Client: The target is the type I-E CRISPR-associated protein Cas5/CasD from Streptomycetaceae: MPGYLIHLSAPLQSAGTDADFEHRPTQLHPTRGLLTGLHASALGRPRTHLNPDLAHLTYTIRIDRPGQRLMDFHTIGGGRPRHQTVAKADGTRRAEGAGTILTERWYLADAAFTIAVTGPTPLINQLTHALDHPVYAPYLGRRSCPPDAPLRVTDITDDPVAELDHLPLHTEHPPPTVTFIHETAPTPDAAPTATLRDDPDPTQHRAFNNRDIWHTHRTIPAPTGGIGTDWIETLIAYRNRKATP

The starting minibinder is: GEYKLFPFPFGKYLKVYIYEKNPETGKFEQIGYLTIDKSDPENPKAIINYKDAEIRVEVEEKEDYVRFSVYIRGKKRAVVRVYKDGRWEAEVL

A model of the two together, with the target as the first chain:
């Protein structure tokens, strides 16, 4: 199936789920809800719009930088320094900040992901146009998380999953072994790495279904990369070589 | 400040990302991007798709190309030229 690659990089990204607080995976990544919402936003769809057409997309995630998890507390009324993590003590804060309500939010700092997006050709054509001319300004999960790098990074290709092995890694020192996250079992017998409740229900507003994911670790021979604008220059050079036979 | 432009061609479109050096960190940060629609080679058009700073574009027709002058916070900082044959150039001033 055809598709394209997108790149998610920002100082902060909102990629977690509430269900992961106690059983958080060792590696956070963008949810299917985030990726679907990014595409729906580019199409100019309101949040009340159901997206049954976008359910036909398949995402494969390459982790370019894993980032660090940050827990951000939002206080109502009182205000607290960020380093006060009193919610770890059974989640209650008696007597402290009387009348204050703490809201826990999870962000990824300094993370970068490259995602192969595949689907039916008419949908892929529509989405590439929308991603290049988005109705709403793009953000990664929350409006406070604008991307710091180009979003769509390839033309439409026949095998976007295979192109993940060749696109420059957005990291200063590319490793030879890279982690990938799949929505389909990489072999028929592979047990899922995790089950997430992050798959938007195509028939019910604000409802999410379970989906399984699989992690794989692949060797990329002679990987290229860079960080920040050096990565962008490497990416441009890669695109120029690919366009010239 | 100090600026970089990163043009990305996508068929009939040229997506131009605009980066500004943050003086506190020394790192370049994206402050906006624009799309130049080259579908009509005689009349290319520009749209600012995103901006985190005051950015505007001035369009001037020349004999062989259209010039898109990028102003950031009131000062001309970059130029993109789109030629009638579909070639393009981007320059930071």
């Amino acid at each position: 199936m055809p598709g394209y690659l997108i790149h998610l990089s920002a100082p902060l990204q909102s990629a977690g789920t509430d269900a992961d607080f106690e059983h958080r995976p060792t590696q956070l990544h963008p949810t299917r809800g985030l990726l679907t919402g990014l595409h729906a936003s580019a199409l100019g769809r309101p949040r009340t719009h159901l997206n049954p057409d976008l359910a036909h997309l398949t995402y494969t995630i390459r982790i370019d930088r894993p980032g660090q998890r940050l827990m951000d507390f939002h206080t109502i009324g009182g205000g607290r320094p960020r380093h006060q993590t009193v919610a770890k003590a059974d989640g209650t804060r008696r007597a402290e900040g009387a009348g204050t309500i703490l809201t826990e939010r999870w962000y990824l700092a300094d993370a970068a992901f490259t995602i192969a997006v595949t689907g039916p050709t008419p949908l892929i054509n529509q989405l590439t146009h929308a991603l290049d001319h988005p109705v709403y300004a793009p953000y990664l999960g929350r409006r406070s998380c604008p991307p710091d790098a180009p979003l769509r990074v390839t033309d439409i290709t026949d095998d976007p999953v295979a192109e993940l092995d060749h696109l420059p890694l957005h990291t200063e020192h590319p490793p030879p072994t890279v982690t990938f996250i799949h929505e389909t079992a990489p072999t028929p017998d592979a047990a899922p790495t995790a089950t997430l409740r992050d798959d938007p229900d195509p028939t019910q507003h604000r409802a999410f279904n379970n989906r399984d994911i699989w992690h794989t670790h692949r060797t990329i021979p002679a990987p290229t990369g860079g960080i920040g604008t050096d990565w962008i220059e490497t990416l441009i050079a890669y695109r120029n070589r690919k366009a010239t036979p | 400040g100090e600026y970089k432009l990163f043009p990305f061609p996508f068929g009939k479109y040229l997506k131009v990302y605009i980066y500004e050096k943050n003086p506190e960190t020394g790192k370049f940060e994206q402050i906006g991007y624009l799309t130049i629609d080259k579908s009509d080679p005689e009349n290319p058009k520009a749209i600012i798709n995103y901006k985190d700073a005051e950015i505007r574009v001035e369009v001037e027709e020349k004999e062989d190309y259209v010039r898109f002058s990028v102003y950031i916070r009131g000062k001309k900082r970059a130029v993109v030229r789109v030629y009638k044959d579909g070639r393009w150039e981007a320059e930071v001033l």

Consultant: Every structure and binding effect discussed here is predicted rather than measured.

Client: Binder Y50 only grazes target A137. Does Y50F do anything to binding at all?

Consultant: Yes, it strengthens predicted binding, and this mutant becomes the template for further edits. F50 makes no lasting contact, but binder F10 gains target T154 and D155, so the benefit may be indirect.

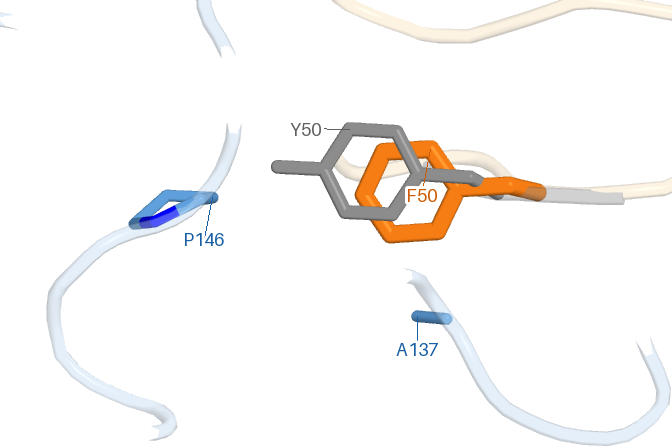
Y50F near target A137 and P146, with the old side chain gray, the new orange and target residues blue. In every panel, a dashed line is a polar contact in that particular model; the text goes by what most predictions agree on, which may be fewer bonds.

Client: Binder F6 rests against target T229, I232 and I236, while F50 lacks a steady partner. Would you expect F6I with F50I to help engagement?

Consultant: No, they should hinder it severely. No reliable bound arrangement emerges. Isoleucine may fill an aromatic ring's space poorly, though either edit could be responsible.

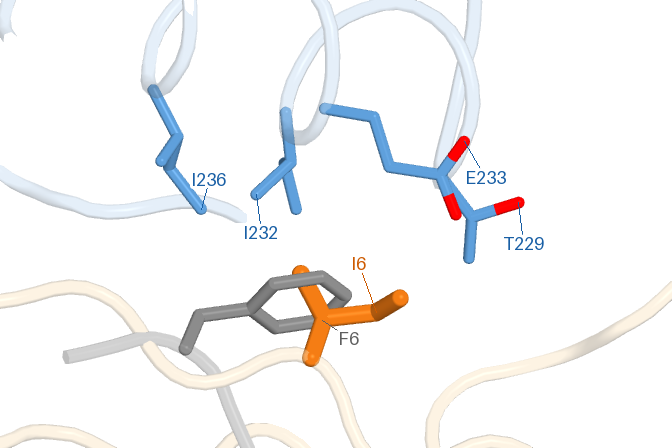
F6I beside target T229, I232, E233 and I236.

Client: Binder P9 has a backbone hydrogen bond to target R239, and F10 contacts target R152, T154, D155 and R239. Does P9V with F10Y gain or lose affinity?

Consultant: It loses predicted affinity. V9 keeps the bond. Y10 hydrogen-bonds to the target's R152 backbone but leaves T154 and D155, and binder K4 loses its salt bridge to target E233. The new bond apparently cannot compensate.

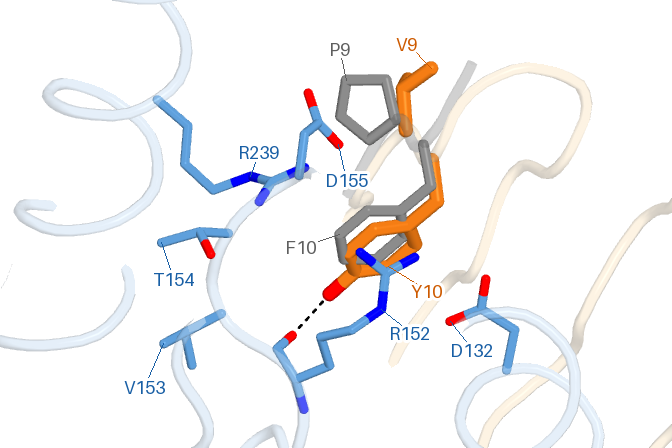
P9V and F10Y near target R152, T154, D155 and R239.

Client: Binder Q30 brushes target D148, A149 and P150; A46 has no regular contact. Could you tell me whether Q30L with A46E improves affinity?

Consultant: Yes, modelled affinity improves, and both edits join the template. L30 settles against target D148, while E46 finds no steady partner. Leucine may fit this loop more snugly, but its contribution isn't isolated.

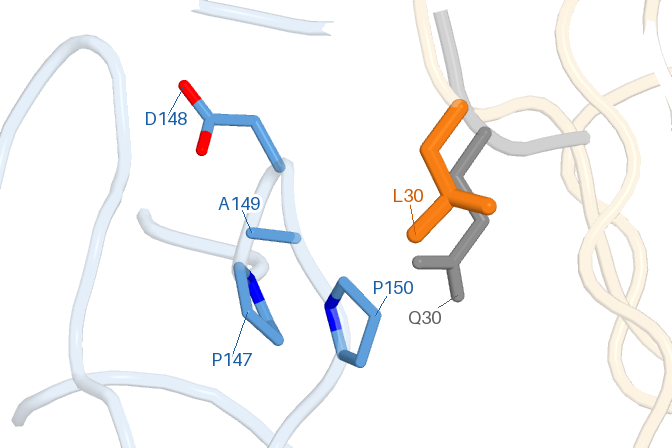
Q30L beside target P147, D148, A149 and P150.

Client: Binder F10 touches target R152, T154 and R239, and Y33 skims target P134 and P138. Characterise the effect of F10Y with Y33H.

Consultant: Unfavourable: predicted binding suffers. Y10 again bonds to the target's R152 backbone but gives up T154 and R239, and H33 holds no contact. The added hydroxyl may pull the ring out of place.

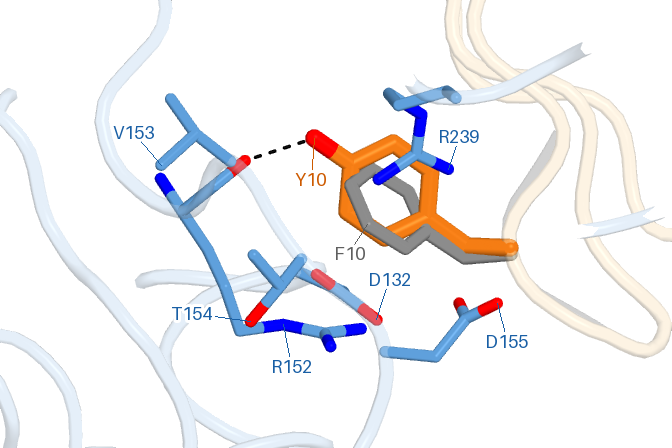
F10Y near target R152, T154 and R239.

Client: Binder Y17 lies against target P150. Y19 hydrogen-bonds to the target's D148 backbone and touches its T229 and I232. Does Y17A with Y19R affect binding?

Consultant: Yes, it greatly weakens predicted binding, leaving no credible complex. Removing both rings probably strips away important packing.

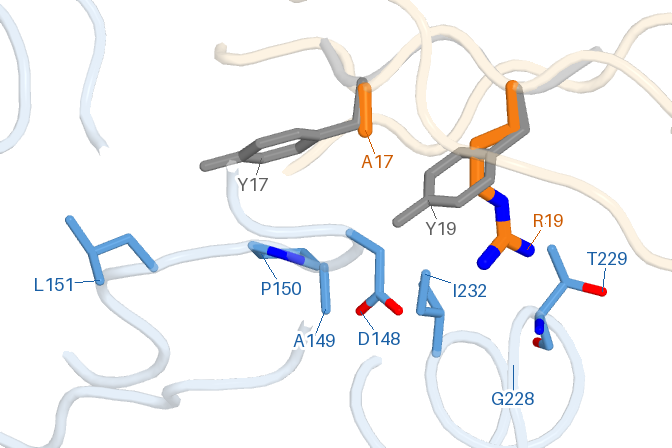
Y17A and Y19R overlaid on the earlier design's pose, near target D148, P150, T229 and I232.

Client: Binder F6 meets target T229, I232, E233 and I236; F50 has no stable contact. Should F6T with F50L help engagement?

Consultant: No, they should hinder it badly, and the binder's placement becomes uncertain. Small, polar threonine probably cannot cover that helix face, although F50L may contribute.

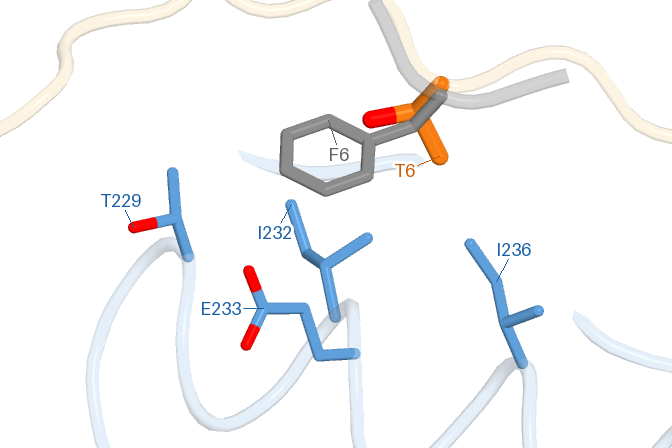
F6T overlaid on the earlier design's pose, beside target T229, I232, E233 and I236.

Client: Does Y17I alone, replacing the binder ring against target P150, gain or lose affinity?

Consultant: It loses a great deal of predicted affinity. I17 still touches P150, but binder F8 no longer does. Binder K15 leaves target D132, and binder K4 trades its salt bridge with target E233 for a hydrogen bond to T229. Aromatic faces stack well on proline, and a branched side chain probably seats the sheet differently.

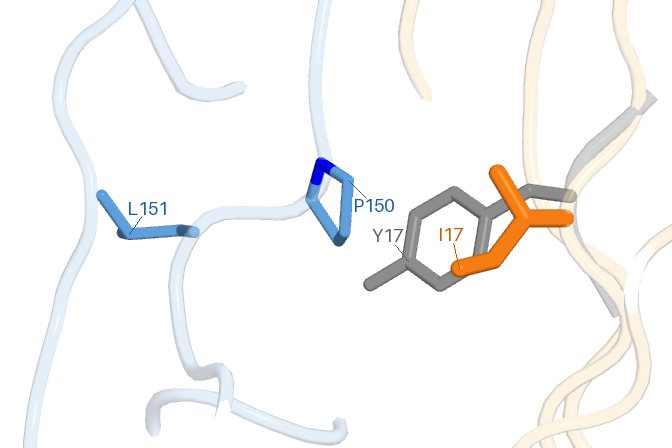
Y17I beside target P150 and L151.

Client: Binder Y19 engages target D148, T229 and I232, while F50 has no consistent partner. Does Y19K with F50I improve affinity?

Consultant: No, computed affinity drops sharply, with no dependable docking. Lysine probably cannot reproduce tyrosine's combination of packing and hydrogen bonding, but F50I may share the blame.

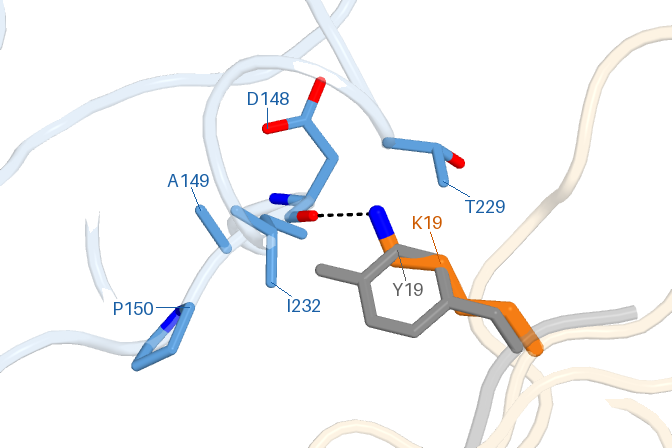
Y19K near target D148, T229 and I232.

Client: Neither binder K45, in a loop, nor K76, on a strand, steadily touches the target. Characterise K45V with K76L.

Consultant: Highly favourable: predicted binding improves greatly, and both enter the template. Neither new residue holds a contact. Binder Y19 gains packing with target D148, L30 reaches target P147, and K4 hydrogen-bonds to target T229. Meanwhile, binder K4 loses its salt bridge to target E233, and K15 its packing with target D132. These shifts don't explain so large a gain.

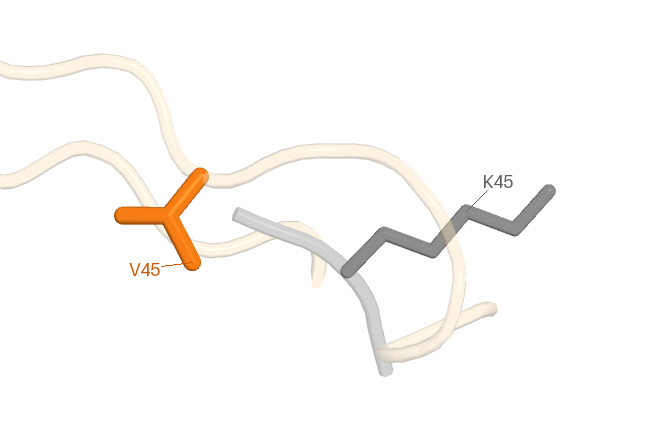
K45V with the old binder overlaid on the new pose and no target residue close enough to draw.

Client: Binder K4 bonds to target T229, and F10 covers target R152, V153, T154 and R239. Does K4S with F10Y do anything to binding?

Consultant: Yes, it weakens predicted binding. S4 seems too short to reach the target, and Y10 exchanges target V153 and T154 for the R152 backbone bond. Either loss could matter.

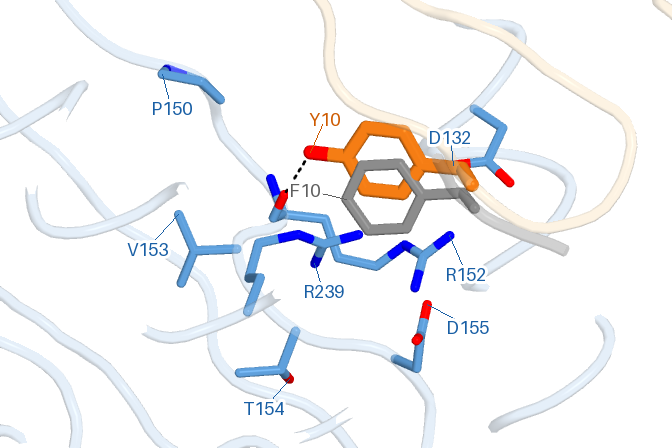
F10Y near target R152, V153, T154 and R239.

Client: Binder F6 sits on target T229, I232, E233 and I236. Would you expect F6W to help engagement?

Consultant: No, it should hinder it greatly. W6 loses target I236, and binder K4 and F28 both leave target T229. The larger ring probably crowds its neighbours off the helix.

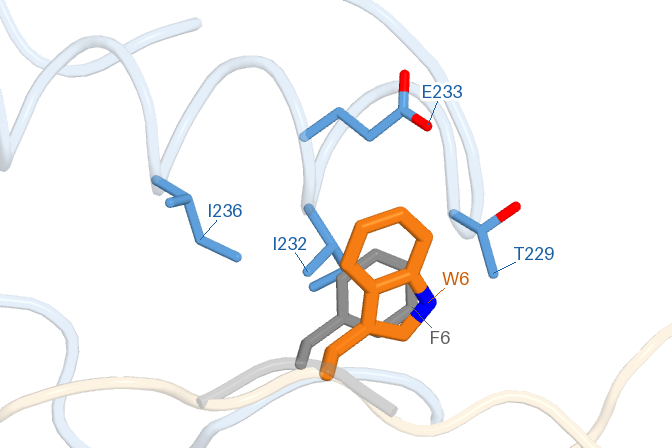
F6W beside target T229, I232, E233 and I236.

Client: With binder F6 on that helix and Y17 on target P150, does F6R with Y17F gain or lose affinity?

Consultant: It suffers a large predicted loss. R6 forms a salt bridge with target E233 but abandons T229 and I236. F17 retains target P150, while binder Y19 loses packing with target D148. Charge pairing seems a poor substitute for nonpolar coverage, though Y17F's share is unknown.

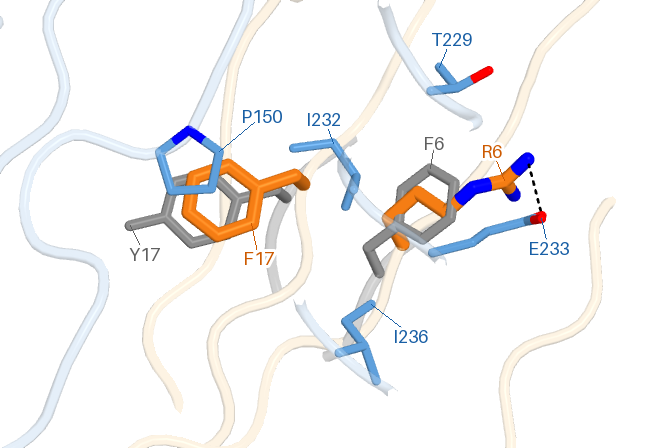
F6R and Y17F near target P150, T229, E233 and I236.

Client: Binder K4 bonds to target T229, and F8 nestles among target P150, I232, L235, I236 and R239. Could you tell me whether K4D with F8W improves affinity?

Consultant: No, expected affinity drops. D4 loses contact, and W8 swaps target I232 for V153. Repulsion between D4 and target E233, or tryptophan's bulk, could explain it.

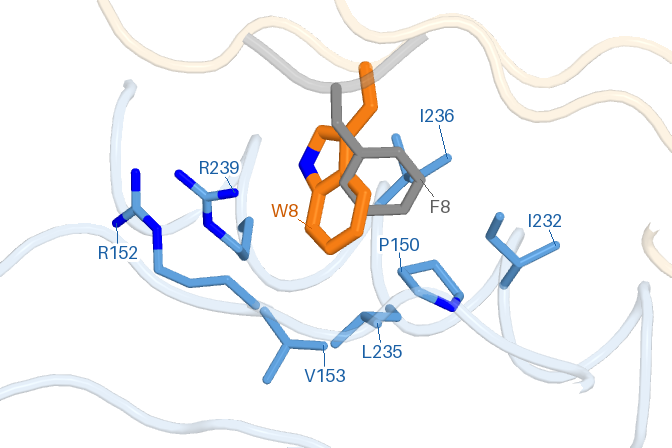
F8W among target P150, V153, I232, L235, I236 and R239.

Client: Characterise Y17M, at the binder's contact with target P150.

Consultant: Unfavourable: modelled binding suffers. M17 keeps P150, and binder K15 replaces its bond to the target's D132 backbone with a salt bridge. Flexible methionine may adapt better than isoleucine without matching a flat ring.

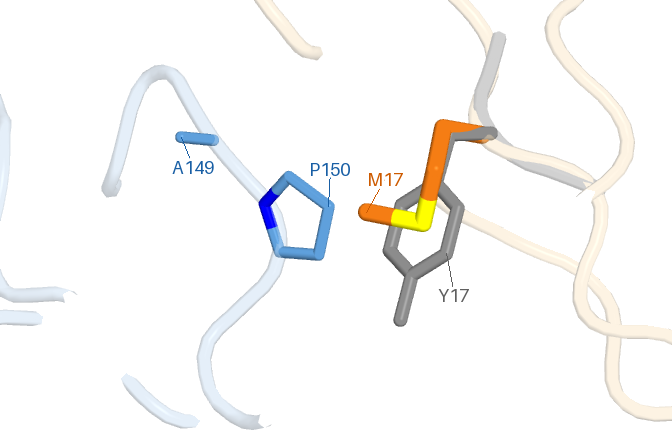
Y17M beside target A149 and P150.

Client: In the current template, binder I48 touches target P134 and A137, and F50 now contacts target A137, P138, Y139, P146 and P147. Does I48A with F50R affect binding?

Consultant: Yes, it weakens predicted binding. Neither replacement stays in contact. Binder K51 loses its backbone bond to target Y139, and binder Y19 and L30 lose packing with target D148 and P147, respectively. This proline-rich surface seems to prefer substantial nonpolar side chains.

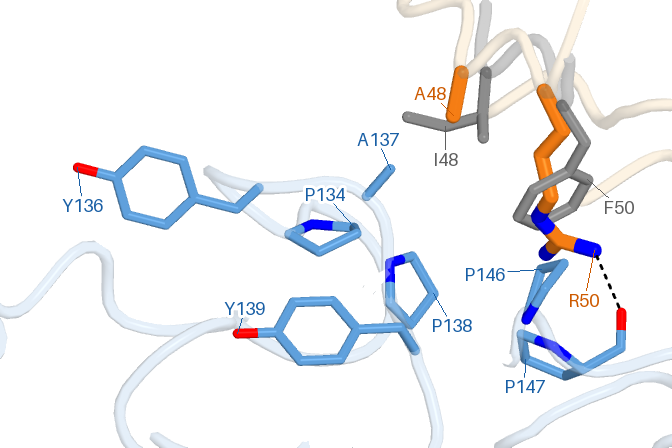
I48A and F50R near target P134, A137, P138, Y139, P146 and P147.

Client: Binder F6 covers target T229, I232, E233 and I236, and binder F28 also touches T229. Should F6Y with F28D help engagement?

Consultant: No, predicted engagement seems about the same, so the template stays. Both keep their contacts, with Y6 adding a hydrogen bond to target E233 and D28 one to target T229, while binder F10 loses target T154. Tyrosine probably preserves the ring's fit, though opposing effects could cancel.

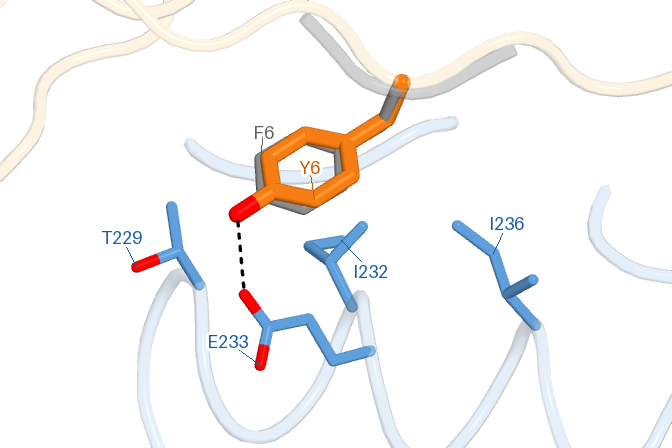
F6Y beside target T229, I232, E233 and I236.

Client: Which design is best overall?

Consultant: The template carrying Q30L, K45V, A46E, Y50F and K76L, predicted to bind far better than the start: GEYKLFPFPFGKYLKVYIYEKNPETGKFELIGYLTIDKSDPENPVEIINFKDAEIRVEVEEKEDYVRFSVYIRGKLRAVVRVYKDGRWEAEVL

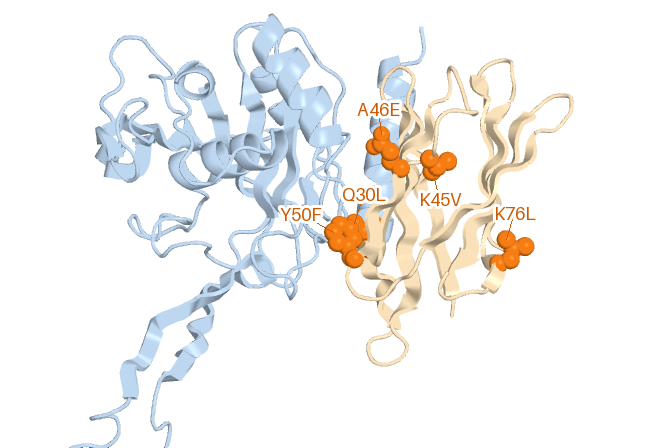
The final complex, with the target pale blue, the binder pale orange and side chains changed from the start as orange spheres.

Client: What does this target want from a binder?

Consultant: The predictions favour aromatic coverage of its helix from T229 to R239 and the neighbouring loops. Binder position 6 suits phenylalanine, or possibly tyrosine, alongside F8 and F10. Binder Y17 lays a ring on target P150, while Y19 and K4 supply hydrogen bonds to target D148 and T229. Nonpolar binder L30, I48 and F50 cover the proline-rich loops, and E46 ends up hydrogen-bonded to target H133. Outside the interface, binder V45 and L76 are favoured together.

The predictions argue most directly against tryptophan at binder position 6 and isoleucine or methionine at 17. Paired edits also caution against nonaromatic residues at 6 or 50, positive charges at 19, tyrosine at 10 and short side chains at 4. A new polar contact generally fails to repay lost packing.